A phenylalanine on a loop of prokineticin Bm8-b, from Bombina maxima, is the landmark of this site, which also takes in the target's N-terminal segment and a short strand. The binder is a helical minibinder of 78 residues. All structures here are model-generated, and effects on binding are predicted from them rather than measured.

Target sequence: AVITGVRDRDAQCGSGTCCAASAFSRNIRFCVPLGNNGEECHPASHKVPYNGKRLSSLCPCNTGLTCSKSGEKYQCS

Starting binder: SEIEELRELYKELSEKYSKEEAEKVYEEYKPLIDDVTPSGLLKHYKIIMRTPPSEERRSMFIFFYAVLIPYLKKLENN

This is the structural model for those sequences.
Amino acid sequence: AVITGVRDRDAQCGSGTCCAASAFSRNIRFCVPLGNNGEECHPASHKVPYNGKRLSSLCPCNTGLTCSKSGEKYQCS
Amino acid sequence: SEIEELRELYKELSEKYSKEEAEKVYEEYKPLIDDVTPSGLLKHYKIIMRTPPSEERRSMFIFFYAVLIPYLKKLENN
């Protein structure tokens, strides 16, 4: 059997990650890192843990960082 | 170009991972895969690269390879 890493929700992911949608499907998710300094974010992202199935491919910002507008994009800082 | 970058990634991944294993993954998840774009694939790859080395990251690379194979083959047929 092939282990794929596919998950459905944040509860299946470890510390410092969230269960974000892939770039090729809103129905396929992986545990990926929270946003670090300078990384793009969505200001309306649900905080970790989110009990539902995320539709965004971007996780919230890591602890201690805030998703704020920088120029034309939102970035963690 | 984004397509050229994806072809280079394909070559690198083909040297590391089993095409047979990737094809099994693709067949399992094929019904859930939406429209695939070059920019989306590259963005996703960059997210995998931010993930610390692990068996889970290895699984994500294999899944990425599984999606990339049929995508590039589709481009050859157009």
């Amino acid at each position: 059997a092939v282990i794929t890493g596919v998950r459905d929700r944040d509860a299946q992911c470890g510390s410092g990650t969230c269960c974000a949608a892939s770039a090729f499907s809103r129905n396929i998710r992986f545990c990926v890192p929270l946003g670090n300094n300078g990384e793009e974010c969505h200001p309306a992202s649900h905080k970790v843990p989110y009990n539902g199935k995320r539709l965004s491919s971007l996780c919230p910002c890591n602890t201690g960082l805030t998703c704020s507008k920088s120029g034309e994009k939102y970035q963690c800082s | 170009s984004e397509i050229e970058e994806l072809r280079e990634l394909y070559k690198e991944l083909s040297e590391k991972y089993s095409k047979e294993e990737a094809e099994k993954v693709y067949e399992e998840y094929k019904p859930l895969i939406d429209d695939v774009t070059p920019s989306g694939l590259l963005k996703h790859y960059k997210i995998i690269m931010r993930t610390p080395p692990s068996e889970e990251r290895r699984s994500m690379f294999i899944f990425f390879y599984a999606v990339l194979i049929p995508y590039l083959k589709k481009l050859e047929n157009n």

That landmark, target Phe24, initially meets binder His44, Phe63 and Val67. The binder's second helix lies against target Val2, Thr4, Val6 and Ile28, while its third and fourth reach the strand from Phe30 to Pro33. Each mutant is made from, and compared with, the reference, meaning the best design so far.

Carrying p.Met60Gln and p.Phe63Ser, the modelled complex appears less stable than the starting one. Binder Phe63 lies among target Thr4, Val6, Phe24, Ile28 and Phe30, whereas the small serine only grazes the surface, and binder Tyr29 loses its hydrogen bond to Thr4. Gln60 adds a hydrogen bond to the backbone of target Cys31. Lost packing may be the cost, though this pair alone cannot show it.

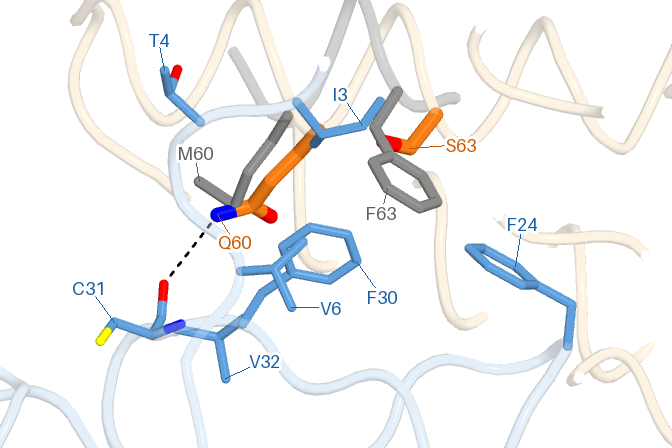
The changes p.Phe63Ser and p.Met60Gln, with old side chains in gray, new ones in orange, and target residues including Thr4, Phe24, Phe30 and Cys31 in blue. In every panel, a dashed line is a polar contact in that particular model; the text follows the consensus of the predictions, so the two can differ.

On its own, p.Met60Gln is predicted to be affinity-neutral. Glutamine rests on target Phe30 as methionine does, and its amide bonds to the Cys31 backbone without evident net benefit. This points to p.Phe63Ser as the liability in the previous mutant, at least in that sequence context. The starting design remains the reference.

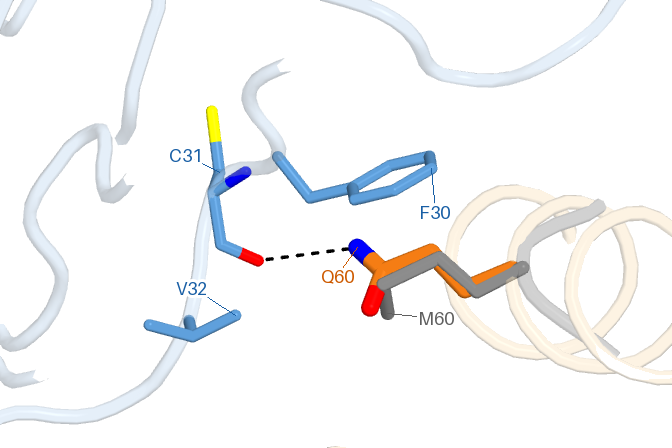
The change p.Met60Gln beside target Phe30, Cys31 and Val32.

With p.Asp35Glu, p.Thr51His, p.Ser59Ala and p.Met60Gln, the binder is predicted to rank slightly above the reference. His51 keeps threonine's contact with target Pro33 and joins Gln60 in hydrogen bonding to the Cys31 backbone. Ala59 touches target Ile3 as well as Thr4, while Glu35 just brushes Ala23 and Phe24. Satisfying the strand's polar backbone groups may help, but no single change can be credited. All four are carried forward.

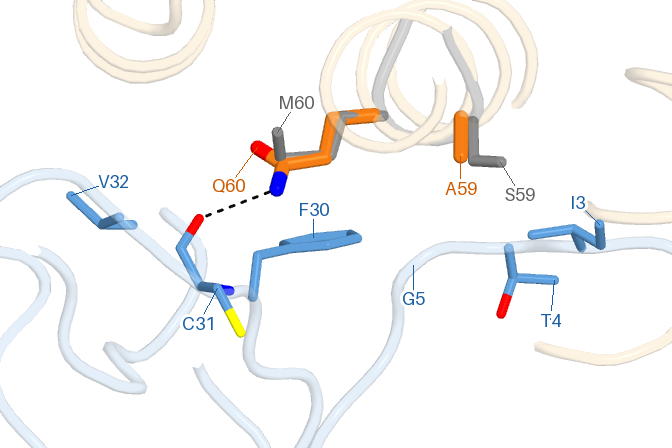
The changes p.Met60Gln and p.Ser59Ala near target Ile3, Thr4, Phe30 and Cys31.

Carrying p.His44Gln, the complex is computed to be more stable than the reference. Histidine sits against target Ser22, Phe24 and Phe30; glutamine gives up Phe30 but hydrogen bonds to the backbone of Ala23. A flexible amide plausibly suits this loop better than a rigid ring. Elsewhere, binder Lys43 gains a hydrogen bond to target Ser57, and binder Arg50 loses its salt bridge to Glu39. Gln44 is kept.

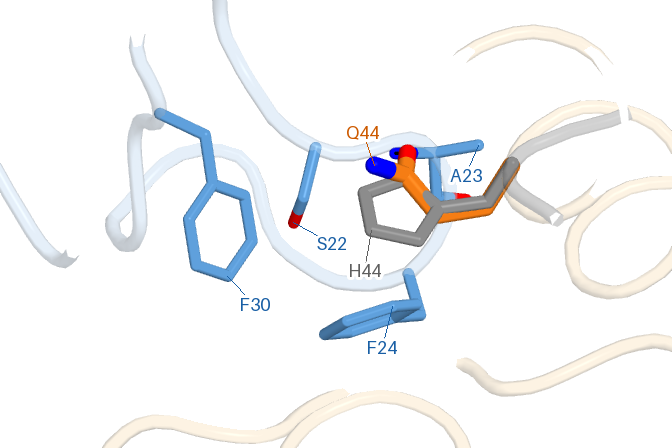
The change p.His44Gln among target Ser22, Ala23, Phe24 and Phe30.

The combination of p.Tyr29Met, p.Gly40Leu, p.Ile47Met and p.His51Arg leaves predicted affinity about the same. Met29 loses tyrosine's hydrogen bond to target Thr4 and its contact with Val6, and Met47 trades target Ser57 and Leu58 for Pro33. Arg51 preserves the bond to the Cys31 backbone, while Leu40, like glycine, hardly reaches target Ala23. Gains and losses may cancel, and none of these changes is retained.

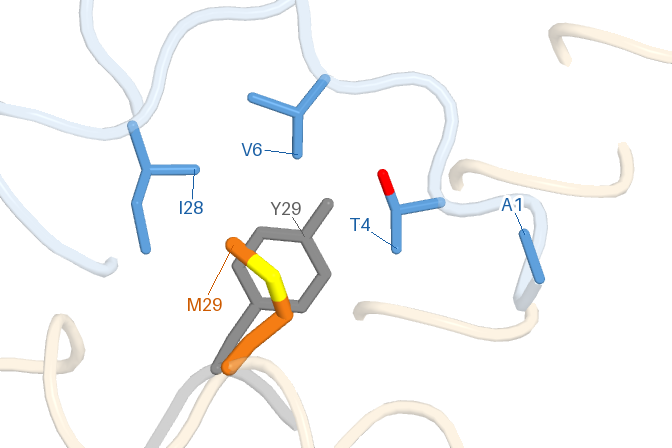
The change p.Tyr29Met next to target Thr4, Val6 and Ile28.

With p.Tyr29Phe, the binder is expected to rank alongside the reference. Removing the hydroxyl removes the hydrogen bond to target Thr4, but the ring still covers Thr4, Val6 and Ile28. The hydroxyl therefore seems dispensable, although a new salt bridge from binder Asp34 to target Arg26 could be compensating. The reference is unchanged.

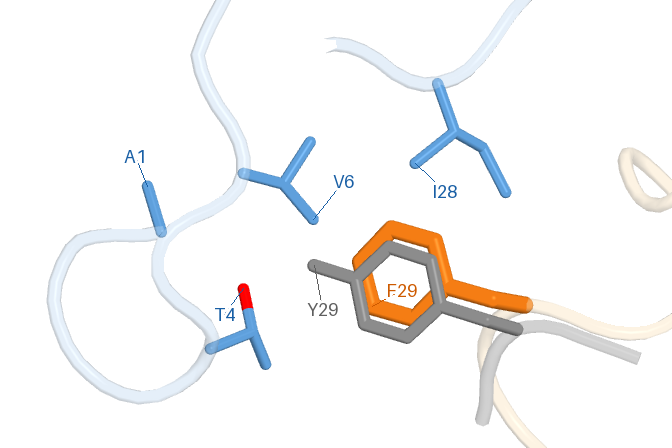
The change p.Tyr29Phe with target Ala1, Thr4, Val6 and Ile28.

Carrying the reversions p.His51Thr and p.Ala59Ser, the modelled complex appears about as stable as the reference. Thr51 stays on target Pro33 but lacks the bond to Cys31, and Ser59 meets target Thr4 as alanine does. New contacts elsewhere, including binder Val36 against target Phe24, may offset the missing bond. His51 and Ala59 stay.

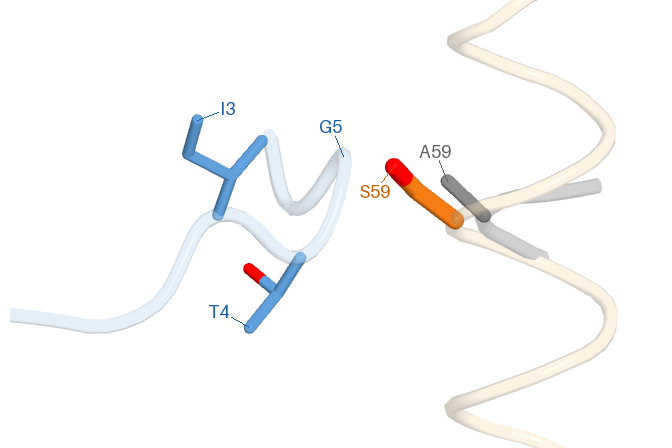
The change p.Ala59Ser alongside target Ile3, Thr4 and Gly5.

Together, p.Tyr29Phe and p.Phe63Ser are predicted to enhance affinity slightly. Phe29 keeps the ring contacts with target Thr4, Val6 and Ile28. Ser63 surrenders most of phenylalanine's packing but stays against target Phe30 and, unlike in the first mutant, hydrogen bonds to the Thr4 backbone. Since p.Tyr29Phe alone is neutral, serine seems useful in this context, perhaps through that bond. Several positions differ from the first mutant, so the reversal cannot be assigned to Phe29 alone. Both changes enter the reference.

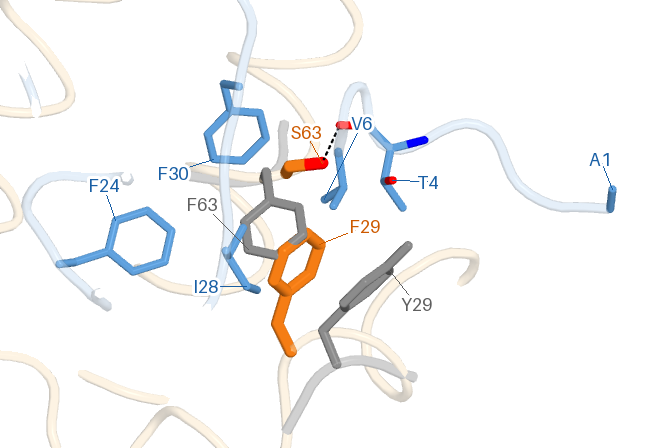
The changes p.Tyr29Phe and p.Phe63Ser amid target Thr4, Val6, Phe24, Ile28 and Phe30.

With p.Phe29Tyr, p.Leu32Asn, p.His51Thr and p.Glu56Tyr, the binder is predicted to rank below the reference. Asn32 lets go of target Ser25 and Ile28, and Thr51 drops the bond to Cys31. Tyr56 replaces the salt bridge to target Arg7 with packing and hydrogen bonds to the Gly5 and Cys31 backbones, while Tyr29 touches the same residues as phenylalanine. The lost charge pair is a plausible cause, but it is not isolated. The set is discarded.

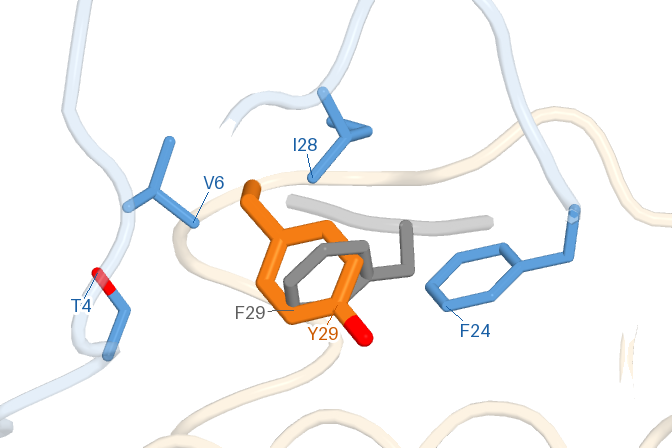
The change p.Phe29Tyr near target Thr4, Val6, Phe24 and Ile28, with the old binder superimposed on the new pose.

Carrying p.Val36Tyr and p.Gln44Val, the complex is computed to be far less stable than the reference. Both original residues lie against target Phe24, and Gln44 also bonds to the Ala23 backbone. The mutant cannot be placed reliably on the target, so its contacts are unknown. Valine's side chain cannot hydrogen bond and tyrosine might crowd the loop, but either explanation is conjecture. Neither change is kept.

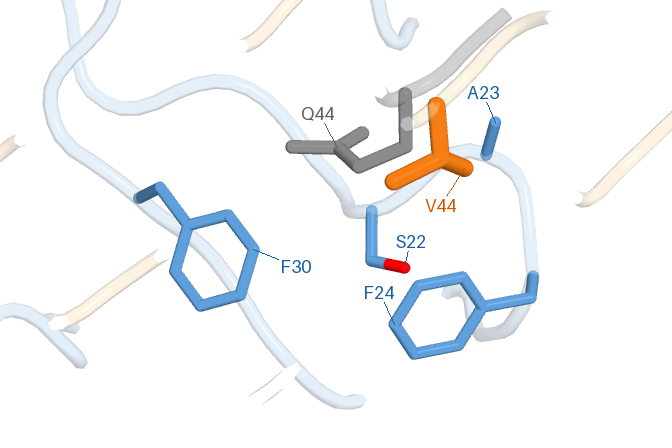
The change p.Gln44Val with target Ser22, Ala23, Phe24 and Phe30.

The single change p.Gln44Tyr is predicted to reduce affinity sharply. Tyrosine settles against target Ala23, Phe24 and Phe30, but loses the Ser22 contact and the Ala23 backbone bond. Binder Glu35 also loses a hydrogen bond to target Ser25. Taken with the histidine comparison, this suggests that the loop prefers a slim polar partner to an aromatic one. Gln44 remains.

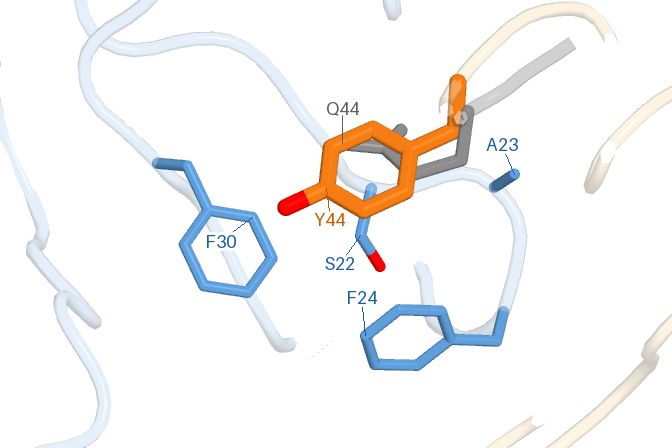
The change p.Gln44Tyr beside target Ser22, Ala23, Phe24 and Phe30.

With p.His51Thr alone, the binder is expected to rank slightly below the reference. Histidine bonds to the target's Cys31 backbone and leans on Val32 and Pro33, whereas the shorter threonine only skims the strand. Reach seems to bring a modest benefit, small enough to go unseen when the same change accompanies p.Ala59Ser in an earlier background. His51 is retained.

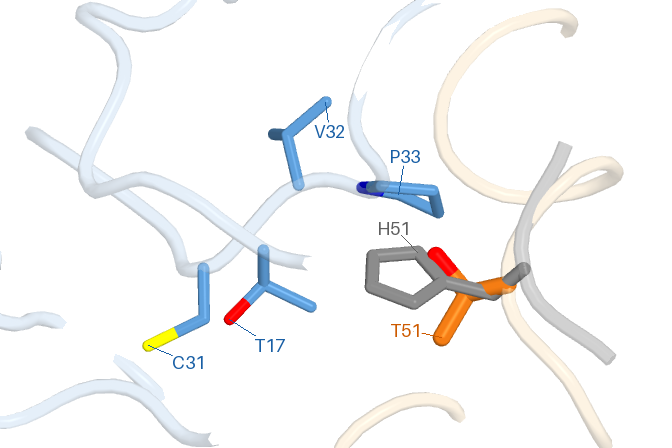
The change p.His51Thr near target Cys31, Val32 and Pro33.

Carrying p.Leu32Asn, the modelled complex appears roughly as stable as the reference. Leucine's packing against target Ser25 and Ile28 dwindles to a faint touch on Ser25, while binder Glu35 gains a hydrogen bond to the backbone of target Arg26. That packing seems replaceable, so this change alone probably does not explain the decline of the earlier mutant containing it. The reference keeps Leu32.

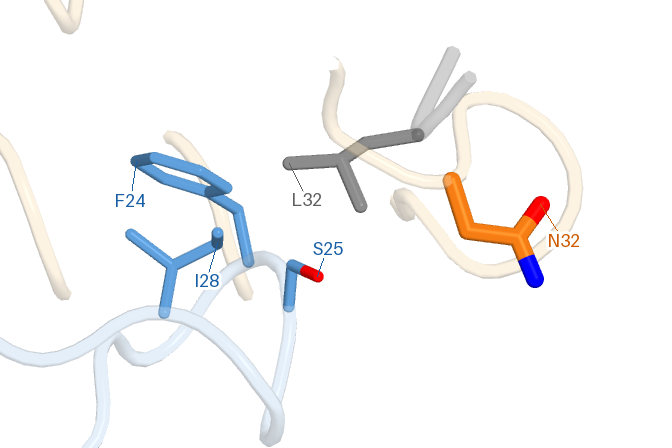
The change p.Leu32Asn next to target Phe24, Ser25 and Ile28.

The pair p.Lys24Glu and p.Leu32Ile gives a slight rise in predicted affinity. Binder Glu24 rests against target Val2, which lysine scarcely reaches. Ile32 keeps leucine's contacts and adds target Phe24, and binder Ala59 regains target Ile3 and Thr4. A closer fit at either changed position could account for the gain. Both changes are carried forward.

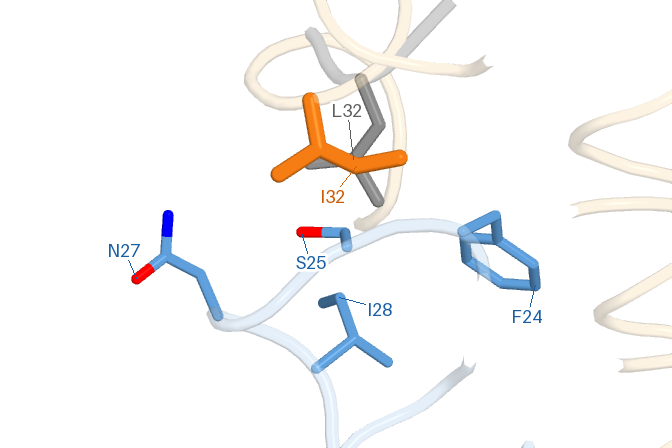
The change p.Leu32Ile among target Phe24, Ser25, Asn27 and Ile28.

With p.Ala59Met and p.Ser63His, the binder is predicted to rank far below the reference. His63 keeps the bond to the target's Thr4 backbone and adds contacts with Ile3 and Val6, while Met59 loses Ile3. Binder Glu24 and Val25 both come away from target Val2. The larger side chains may displace the target's N-terminus, but the contacts do not explain so large a drop. Neither change is adopted.

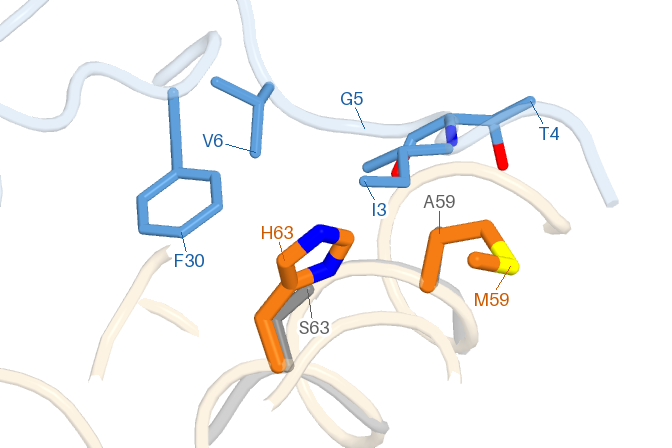
The changes p.Ser63His and p.Ala59Met beside target Ile3, Thr4, Val6 and Phe30.

The best design overall is thus the reference that gains p.Lys24Glu and p.Leu32Ile, on top of p.Tyr29Phe, p.Asp35Glu, p.His44Gln, p.Thr51His, p.Ser59Ala, p.Met60Gln and p.Phe63Ser. It is predicted to bind far better than the starting design, and its interface is modelled with confidence.

Final binder: SEIEELRELYKELSEKYSKEEAEEVYEEFKPIIDEVTPSGLLKQYKIIMRHPPSEERRAQFISFYAVLIPYLKKLENN

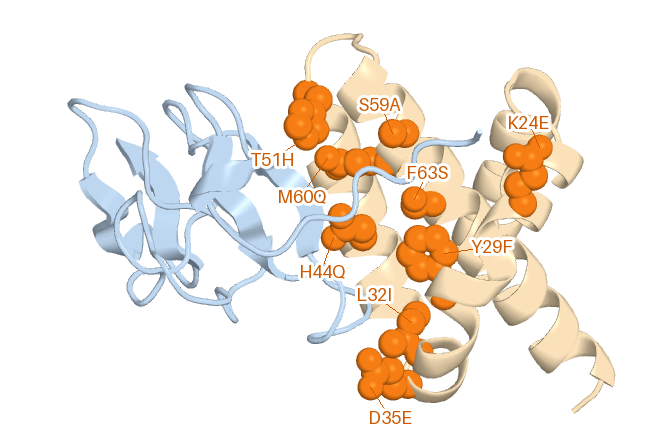
The whole final complex, with the target in pale blue, the binder in pale orange and side chains that differ from the start as orange spheres.

The predictions favor a binder that surrounds the target's hydrophobic side chains while offering hydrogen bonds to the backbone beside them. The clearest preference is for glutamine at binder position 44, bonding to target Ala23, with binder Ile32, Val36, Leu41 and Val67 gathered around target Phe24. At the strand, a polar side chain long enough to reach target Cys31 is mildly favored at position 51, while glutamine and methionine fare alike at 60. Binder Ile47 covers target Val32, and binder Arg50 and Glu56 form salt bridges with target Glu39 and Arg7, although none of these three is tested alone.

Along the target's N-terminus, the favored arrangement is a hydrophobic side chain at binder position 29, with no need for a hydroxyl, and small residues at 59 and 63. Serine at 63 depends on context, and appears helpful where it bonds to the Thr4 backbone. The predictions argue against an aromatic ring at 44, tyrosine at 36 together with valine at 44, and enlarging 59 and 63 together, and, more tentatively, against giving up the acidic partner of target Arg7.